The target is the bacterial tRNA threonylcarbamoyladenosine biosynthesis protein TsaE.

Target sequence: MRNEKPLRTWERRTESPEQTQSLAERLGRLLQPGDVIALVGELGSGKTLFSQGLARGLEVPESFYITSPTFAIINEYPGRIPFYHLDLYRVDSAAEFSELGLEEILYGQGAVAIEWAERLGENLPGERLEVHLAFSDETSRSLIFHAFGANAKQRLTTLVVSYESADEKS

Starting minibinder: FRIPLELRAKKTKGNTTWTLWEAQRGDKVYSKLVILQYDPSTGKTYRQTQYFILTPEEAEELVEEVKRQ

Folding the sequences together gives this model.
């Protein structure tokens, strides 16, 4: 990822896939046109599960969750705003970035979730929320949120307040 | 995709249409699959679009998958 300092950071531990997806769903309910979520983590760390949670929060119809061919690099879904799920595992170079026209998605009016976002290098938008997922234990994940830019900071701040208020009520 | 794509396969079954475009550049095939679902209960059509980078073999498998719908 680029050498930038985030405007806000938030760390959370989840104990199950359901908790990870629920947290992502809360964030998905808050996303606005133009928001970019960069997902960073090892294979199996929960990036796709997090993206599914975002889709749920964006009100993507569940009939569209059914299949993603293993090789799709961009999935555009209908939701309360357009939702773009990018998996850049197969993207090799800056030349492919240009040929794919990713700028139109990254700087457009949908919400964008990017798996393997490190493949973008210099093309990663400056305004973004990064979510770093790591194995903590066999069944647990560590999630670190880094907000870059004012809009991402606002989304993260709202998420933190909403999530911590729900914890107080339990 | 910025590169021009050509229609490769189209299938309609019930209220769903799959339309596949592709272009080969070297040893890679760039593919676009559009899935349209009409919901008669609401009168709305929902669109999902998928983009792929494939080997030629994988691209032919995708074509056959669309035809089998």
């Amino acid at each position: 990822m680029r050498n930038e300092k985030p405007l806000r950071t938030w760390e959370r531990r989840t104990e199950s896939p359901e908790q990870t997806q629920s947290l992502a769903e809360r964030l998905g309910r808050l996303l606005q046109p133009g928001d970019v979520i960069a997902l960073v983590g090892e294979l199996g760390s929960g990036k796709t599960l997090f993206s599914q949670g975002l889709a749920r929060g964006l009100e993507v119809p569940e009939s569209f969750y059914i299949t993603s061919p293993t090789f799709a690099i961009i999935n555009e879904y209908p939701g309360r705003i357009p939702f773009y799920h990018l998996d850049l595992y197969r993207v090799d170079s800056a030349a492919e970035f240009s040929e794919l026209g990713l700028e139109e998605i990254l700087y457009g009016q949908g919400a964008v979730a990017i798996e393997w976002a490190e493949r973008l290098g210099e093309n990663l938008p400056g305004e973004r929320l990064e979510v770093h997922l790591a194995f903590s234990d066999e069944t647990s994940r560590s999630l670190i949120f880094h907000a870059f830019g004012a809009n991402a900071k606002q989304r993260l701040t709202t998420l933190v307040v909403s999530y911590e208020s729900a914890d107080e009520k339990s | 995709f910025r590169i021009p794509l050509e229609l490769r396969a189209k299938k309609t079954k019930g209220n769903t249409t799959w339309t596949l475009w592709e272009a080969q550049r070297g040893d890679k095939v760039y593919s676009k699959l559009v899935i349209l679902q009409y919901d008669p209960s609401t009168g709305k059509t929902y669109r999902q679009t998928q983009y792929f980078i494939l080997t030629p073999e994988e691209a032919e498998e995708l074509v056959e998958e669309v035809k089998r719908q």

However plausible they look, all structures and binding effects here are computed, not measured.

How does R47Y+T49N+F52M compare with the starting design, our first baseline: better binder, worse binder, or equivalent?

Result: A worse binder, by prediction. Binder Tyr47 and Asn49 each gain a hydrogen bond to target Glu76, and Met52 rests on target Phe71 and Ala72 as Phe52 did. Elsewhere, a salt bridge to target Asp92 and a hydrogen bond to target Arg90 disappear, perhaps outweighing those gains.

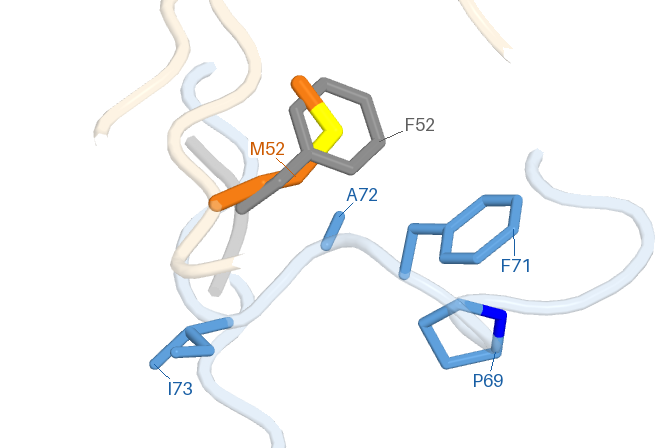
F52M beside target Pro69, Phe71, Ala72 and Ile73, with the old side chain gray, the new one orange and target residues blue. Here and below, any dashes link polar atoms that lie close in one sampled model; the description keeps to bonds found in a majority of the models.

What is the best estimate for Y30W: does it strengthen, weaken or preserve binding?

Result: Strengthens it, by this estimate. On the binder's third strand, Tyr30 hydrogen-bonds to target Glu96, whereas Trp30 lies against target Glu96, Glu99 and Leu100. The larger ring probably buries more of the leucine and the glutamates' carbon stems. This mutant becomes the baseline.

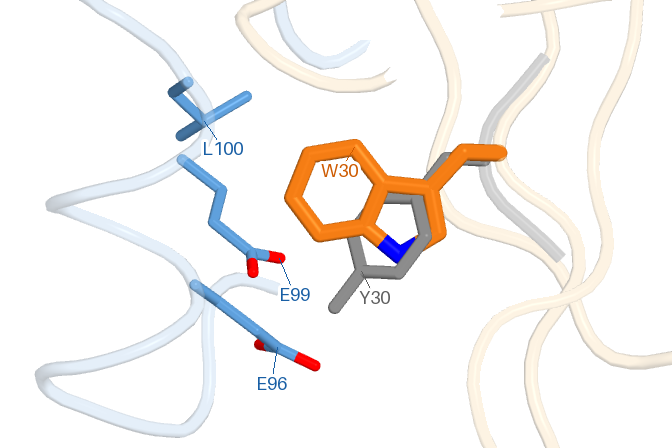
Y30W with target Glu96, Glu99 and Leu100.

With Q37L+R47M+T49I, is binding tightened or loosened?

Result: Loosened, by the look of the model. Binder Leu37 still touches target Phe64 but cannot make glutamine's hydrogen bond to target Ser63, one possible cost. Binder Ile49 adds packing against target Glu76, while Met47, like the arginine it replaces, only grazes the surface.

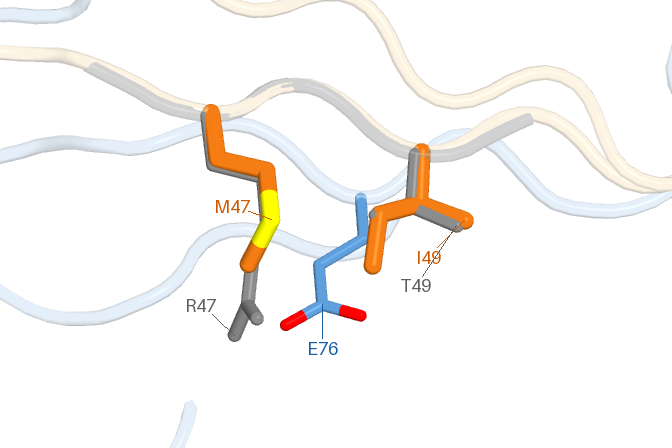
T49I and R47M beside target Glu76.

Take R47L alone: better binder, worse binder, or equivalent?

Result: A worse binder, the prediction says. At this spot on the binder's fourth strand, arginine and leucine both merely brush target Glu76, Tyr77 and Pro78. The contacts do not explain the decline.

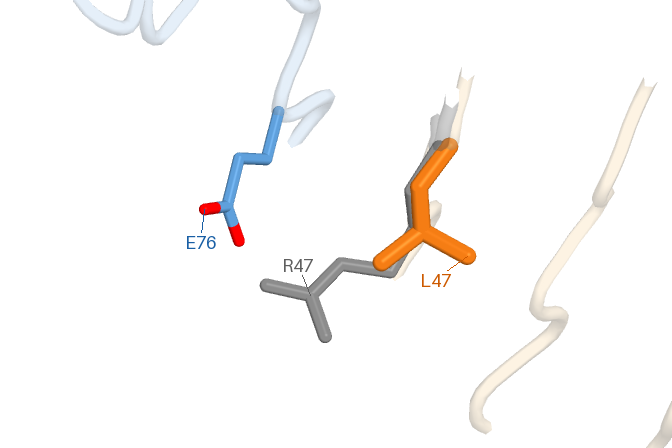
R47L beside target Glu76.

Would you expect R47M to strengthen, weaken or preserve binding?

Result: Preserves it, by this estimate. Binder Met47 skims the same three target residues, plus Phe64. Position 47 evidently can do without a positive charge, and a long, flexible side chain may suit it better than branched leucine. A tie leaves the baseline unchanged.

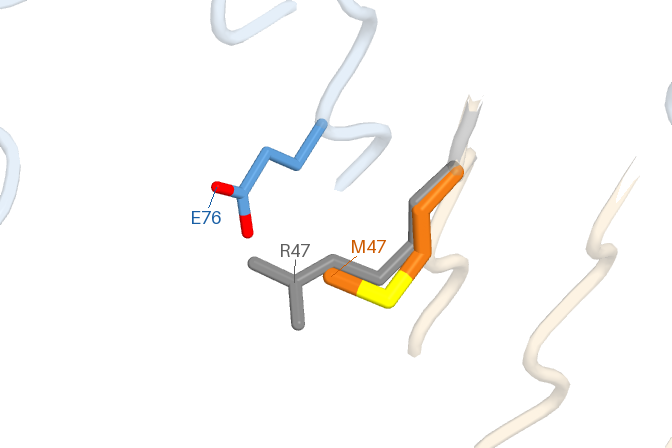
R47M beside target Glu76.

Does R25D+Q37E+E58R tighten or loosen binding?

Result: Loosens it, as modelled. Binder Asp25 gives up arginine's salt bridge to target Glu99. On the binder's helix, Arg58 puts a positive charge near target Arg90, where Glu58 had a salt bridge. Binder Glu37 keeps the bond to target Ser63 but no longer rests on Phe64. The charge reversals are likely culprits, though neither is tested alone.

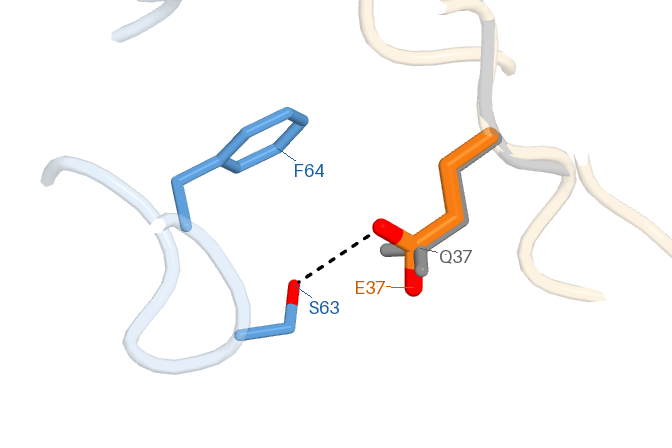
Q37E with target Ser63 and Phe64.

Evaluate R2A+Y46T+F52L: better binder, worse binder, or equivalent?

Result: A far worse binder, by prediction. In the binder's opening loop, Ala2 loses arginine's salt bridge to target Glu103 and its hydrogen bond to the target's Ser98 backbone. Binder Tyr46 spans target Pro61, Phe64 and Pro78, but the smaller threonine reaches only Phe64. Binder Leu52 keeps phenylalanine's partners. The damage may be shared among the replacements.

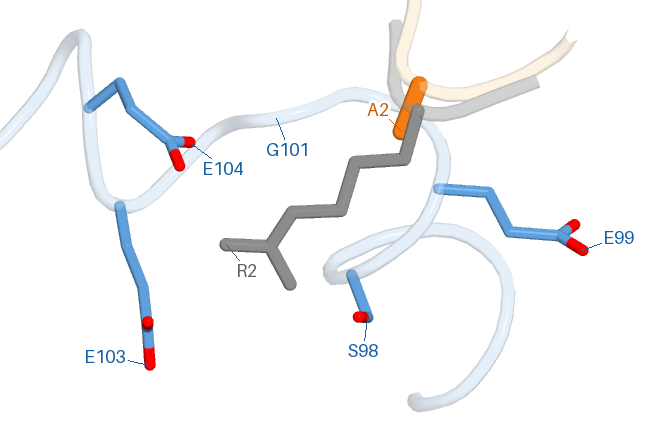
R2A with target Ser98, Glu99, Gly101, Glu103 and Glu104.

Is K28D+L36R+T42D likely to strengthen, weaken or preserve binding?

Result: Weakens it, by this estimate. Binder Lys28 pairs with target Asp92, whereas Asp28 finds no stable partner, plausibly because like charges repel. Binder positions 36 and 42 make no lasting target contact before or after. The whole binder also shifts, and its Phe1 lets go of target Leu100.

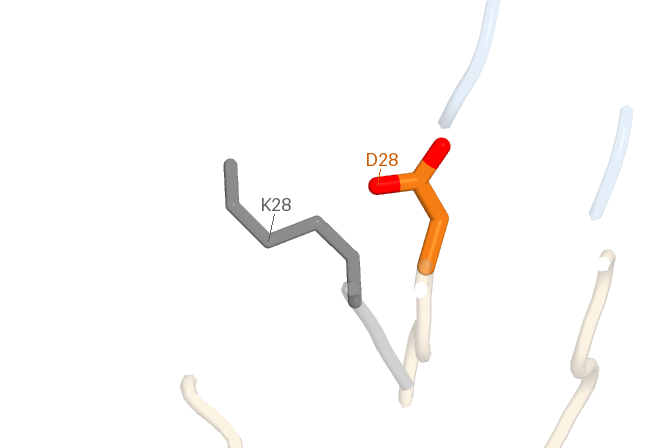
K28D, with the old binder laid onto the new pose and no target residue close enough to draw.

With R25N+Q48T+F52Y, is binding tightened or loosened?

Result: Loosened, going by the model. Binder Asn25 forfeits the salt bridge to target Glu99. Binder Thr48 stays against target Phe64 and Tyr77 but loses glutamine's hydrogen bond to target Asn75, probably for lack of reach. Binder Tyr52 packs much as phenylalanine does, so the lost polar links are the more obvious suspects.

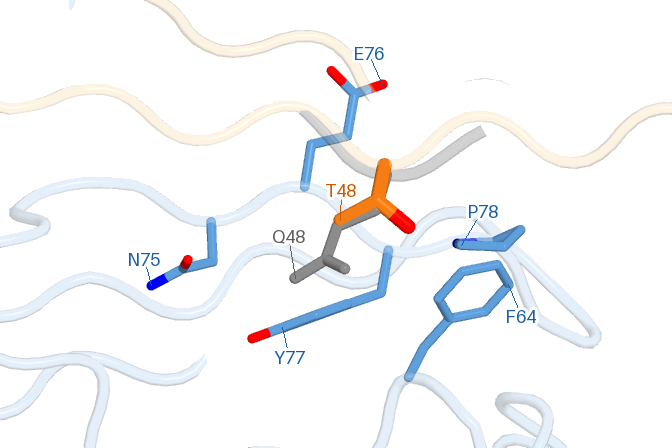
Q48T with target Phe64, Asn75, Glu76, Tyr77 and Pro78.

Does Q37R make a better, worse or equivalent binder?

Result: Equivalent, as computed. Binder Arg37 keeps glutamine's contact with target Phe64 and drops its hydrogen bond to target Ser63. That bond looks dispensable, which makes it a less convincing explanation for the earlier mutant containing Q37L.

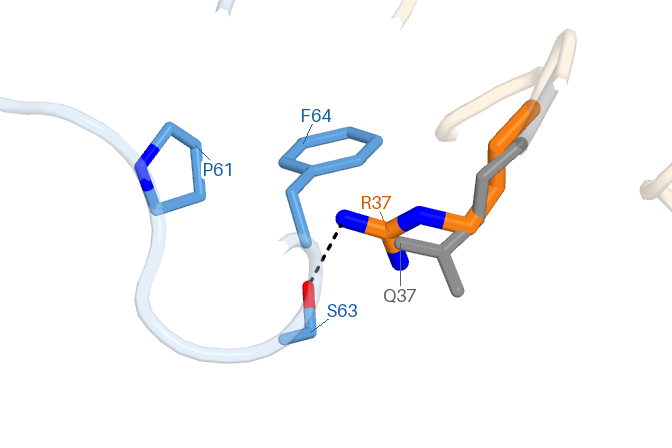
Q37R with target Pro61, Ser63 and Phe64.

What is your estimate for R25K: is binding strengthened, weakened or preserved?

Result: Preserved, by this estimate. On the binder's second strand, Lys25 retains arginine's salt bridge to target Glu99 and also leans against that residue. Either positive side chain seems to serve.

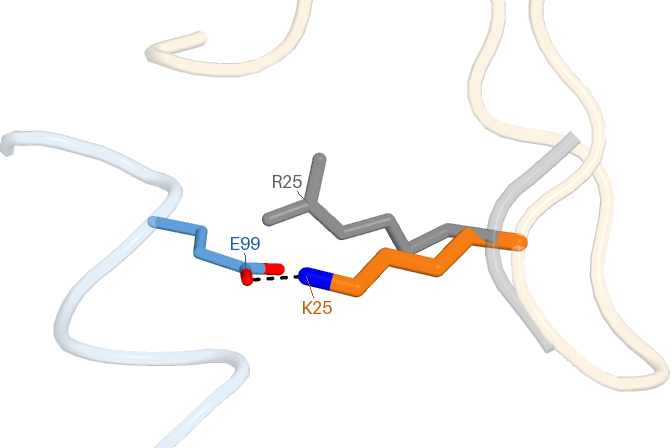
R25K beside target Glu99.

With R47K, does binding tighten or loosen?

Result: Seemingly neither, in the model. Binder Lys47 is as peripheral as arginine, with only glancing contact to target Glu76, Tyr77 and Pro78. Another long, flexible side chain is tolerated here.

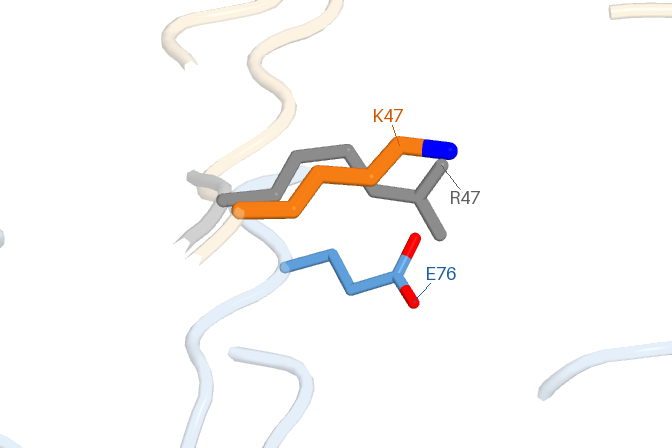
R47K beside target Glu76.

Evaluate Y46G+F52L+I53H: better binder, worse binder, or equivalent?

Result: A far worse binder, by prediction. Binder Gly46 has no ring to cover target Pro61, Phe64 and Pro78. Binder His53 trades isoleucine's packing against target Ile73 and Glu96 for a hydrogen bond to Glu96, while Leu52 again keeps its partners. Removing binder Tyr46 has now twice accompanied a steep decline, but so has F52L, so their effects cannot be separated.

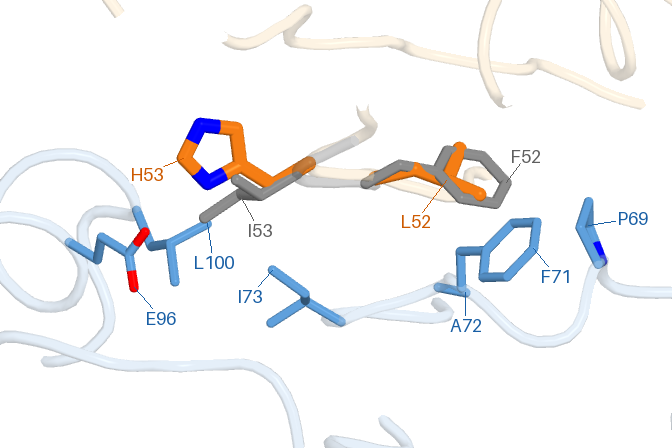
I53H and F52L with target Pro69, Phe71, Ala72, Ile73, Glu96 and Leu100.

Would you estimate that Y51L strengthens, weakens or preserves binding?

Result: Preserves it, by this estimate. Like tyrosine, binder Leu51 forms backbone hydrogen bonds with target Ile73 and Ile74 and nestles against Ile74. Strand pairing uses main-chain atoms, which may be why the aromatic ring is optional.

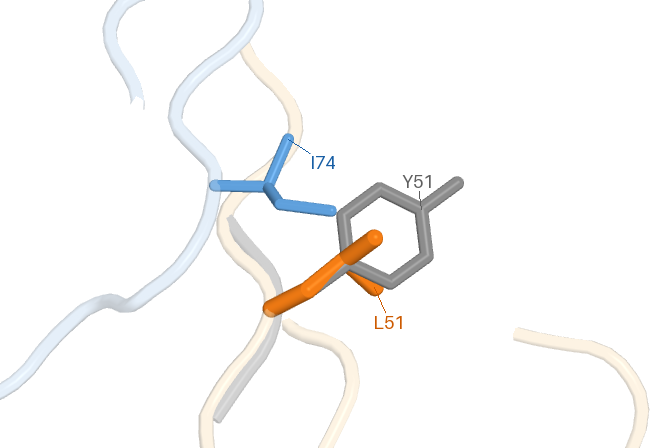
Y51L beside target Ile74.

With R2H+R47Y+Y51I, is binding tightened or loosened?

Result: Seemingly neither, as predicted. Binder Ile51 maintains the strand pairing and Tyr47 stays at the margin. Binder His2 gives up arginine's hydrogen bonds and salt bridge, only grazing target Glu99 and Glu104. The contacts do not explain why this costs so little, and it cautions against blaming R2A alone for the earlier drop.

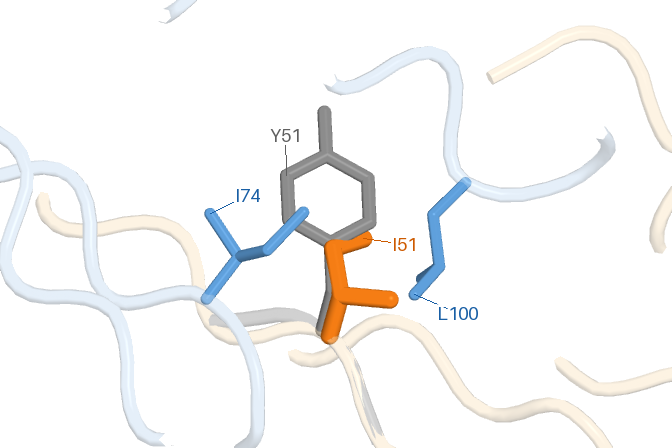
Y51I with target Ile74 and Leu100.

How does R2K rate: better binder, worse binder, or equivalent?

Result: Equivalent, by prediction. Binder Lys2 reproduces arginine's hydrogen bonds to target Ser98 and Glu99, its packing against Glu99 and Gly101, and its salt bridge to Glu103. Similar reach and the same charge probably account for the match.

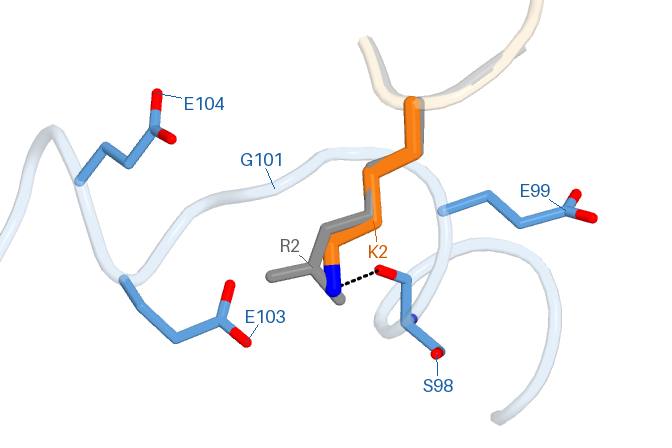
R2K with target Ser98, Glu99, Gly101, Glu103 and Glu104.

What is the best estimate for F1M+T42V+Q48H: does it strengthen, weaken or preserve binding?

Result: Strengthens it, by this estimate. Binder His48 keeps glutamine's hydrogen bond to target Asn75 and sets a ring against target Phe64 and Tyr77, which may suit these aromatic neighbors. Binder Met1 retains the backbone bond to target Leu100 but not phenylalanine's packing there, while binder Ile53 now touches that leucine. Binder position 42 still makes no lasting contact. No single replacement can claim the gain, and all three enter the baseline.

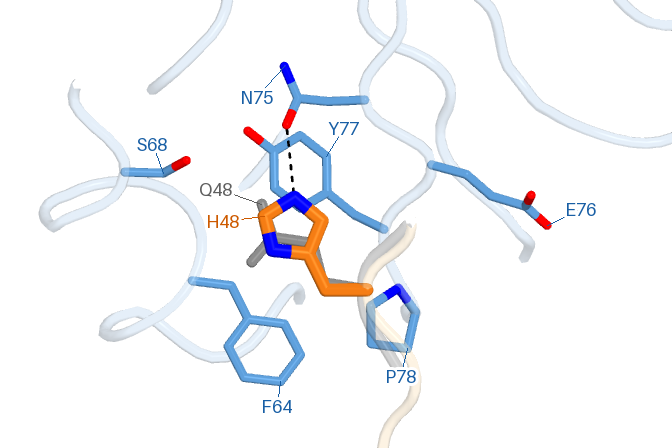
Q48H with target Phe64, Ser68, Asn75, Glu76, Tyr77 and Pro78.

The best design overall carries F1M+Y30W+T42V+Q48H. It is predicted to bind far better than the start, with a confidently modelled interface.

Final sequence: MRIPLELRAKKTKGNTTWTLWEAQRGDKVWSKLVILQYDPSVGKTYRHTQYFILTPEEAEELVEEVKRQ

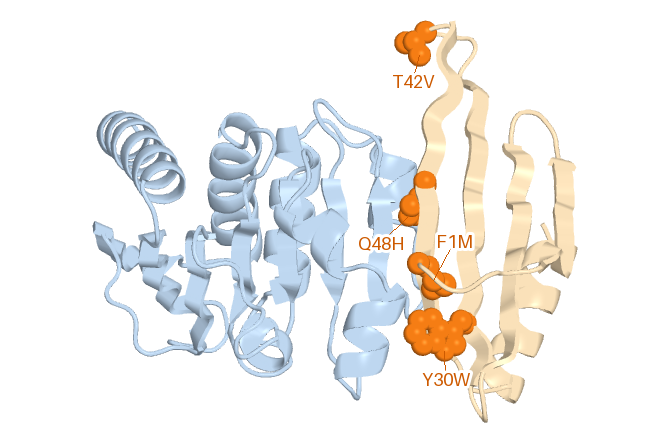
The final complex, target pale blue and binder pale orange, with side chains that differ from the start as orange spheres.

The predictions favor a binder whose fourth strand pairs with the target's backbone, through binder positions 49 and 51 to target Glu76, Ile73 and Ile74. Tyrosine or leucine serves at 51. Along that strand, they favor the broad ring of Tyr46 over target Pro61, Phe64 and Pro78, and a residue at 48 that both packs and hydrogen-bonds to target Asn75, as histidine does. Hydrophobic binder Phe52 and Ile53 cover target Phe71, Ala72 and Ile73. The one gain traced to a single replacement is binder Trp30, lying across target Glu96, Glu99 and Leu100.

Around this core, the predictions favor complementary charges: positive at binder positions 25 and 28, and less strictly 2, facing the target's acidic stretch from Asp92 to Glu104, and negative at binder 58, facing target Arg90. They argue against leucine at binder 47 and, on the evidence of combined replacements only, against reversing those charges, shrinking Tyr46 or replacing Phe52.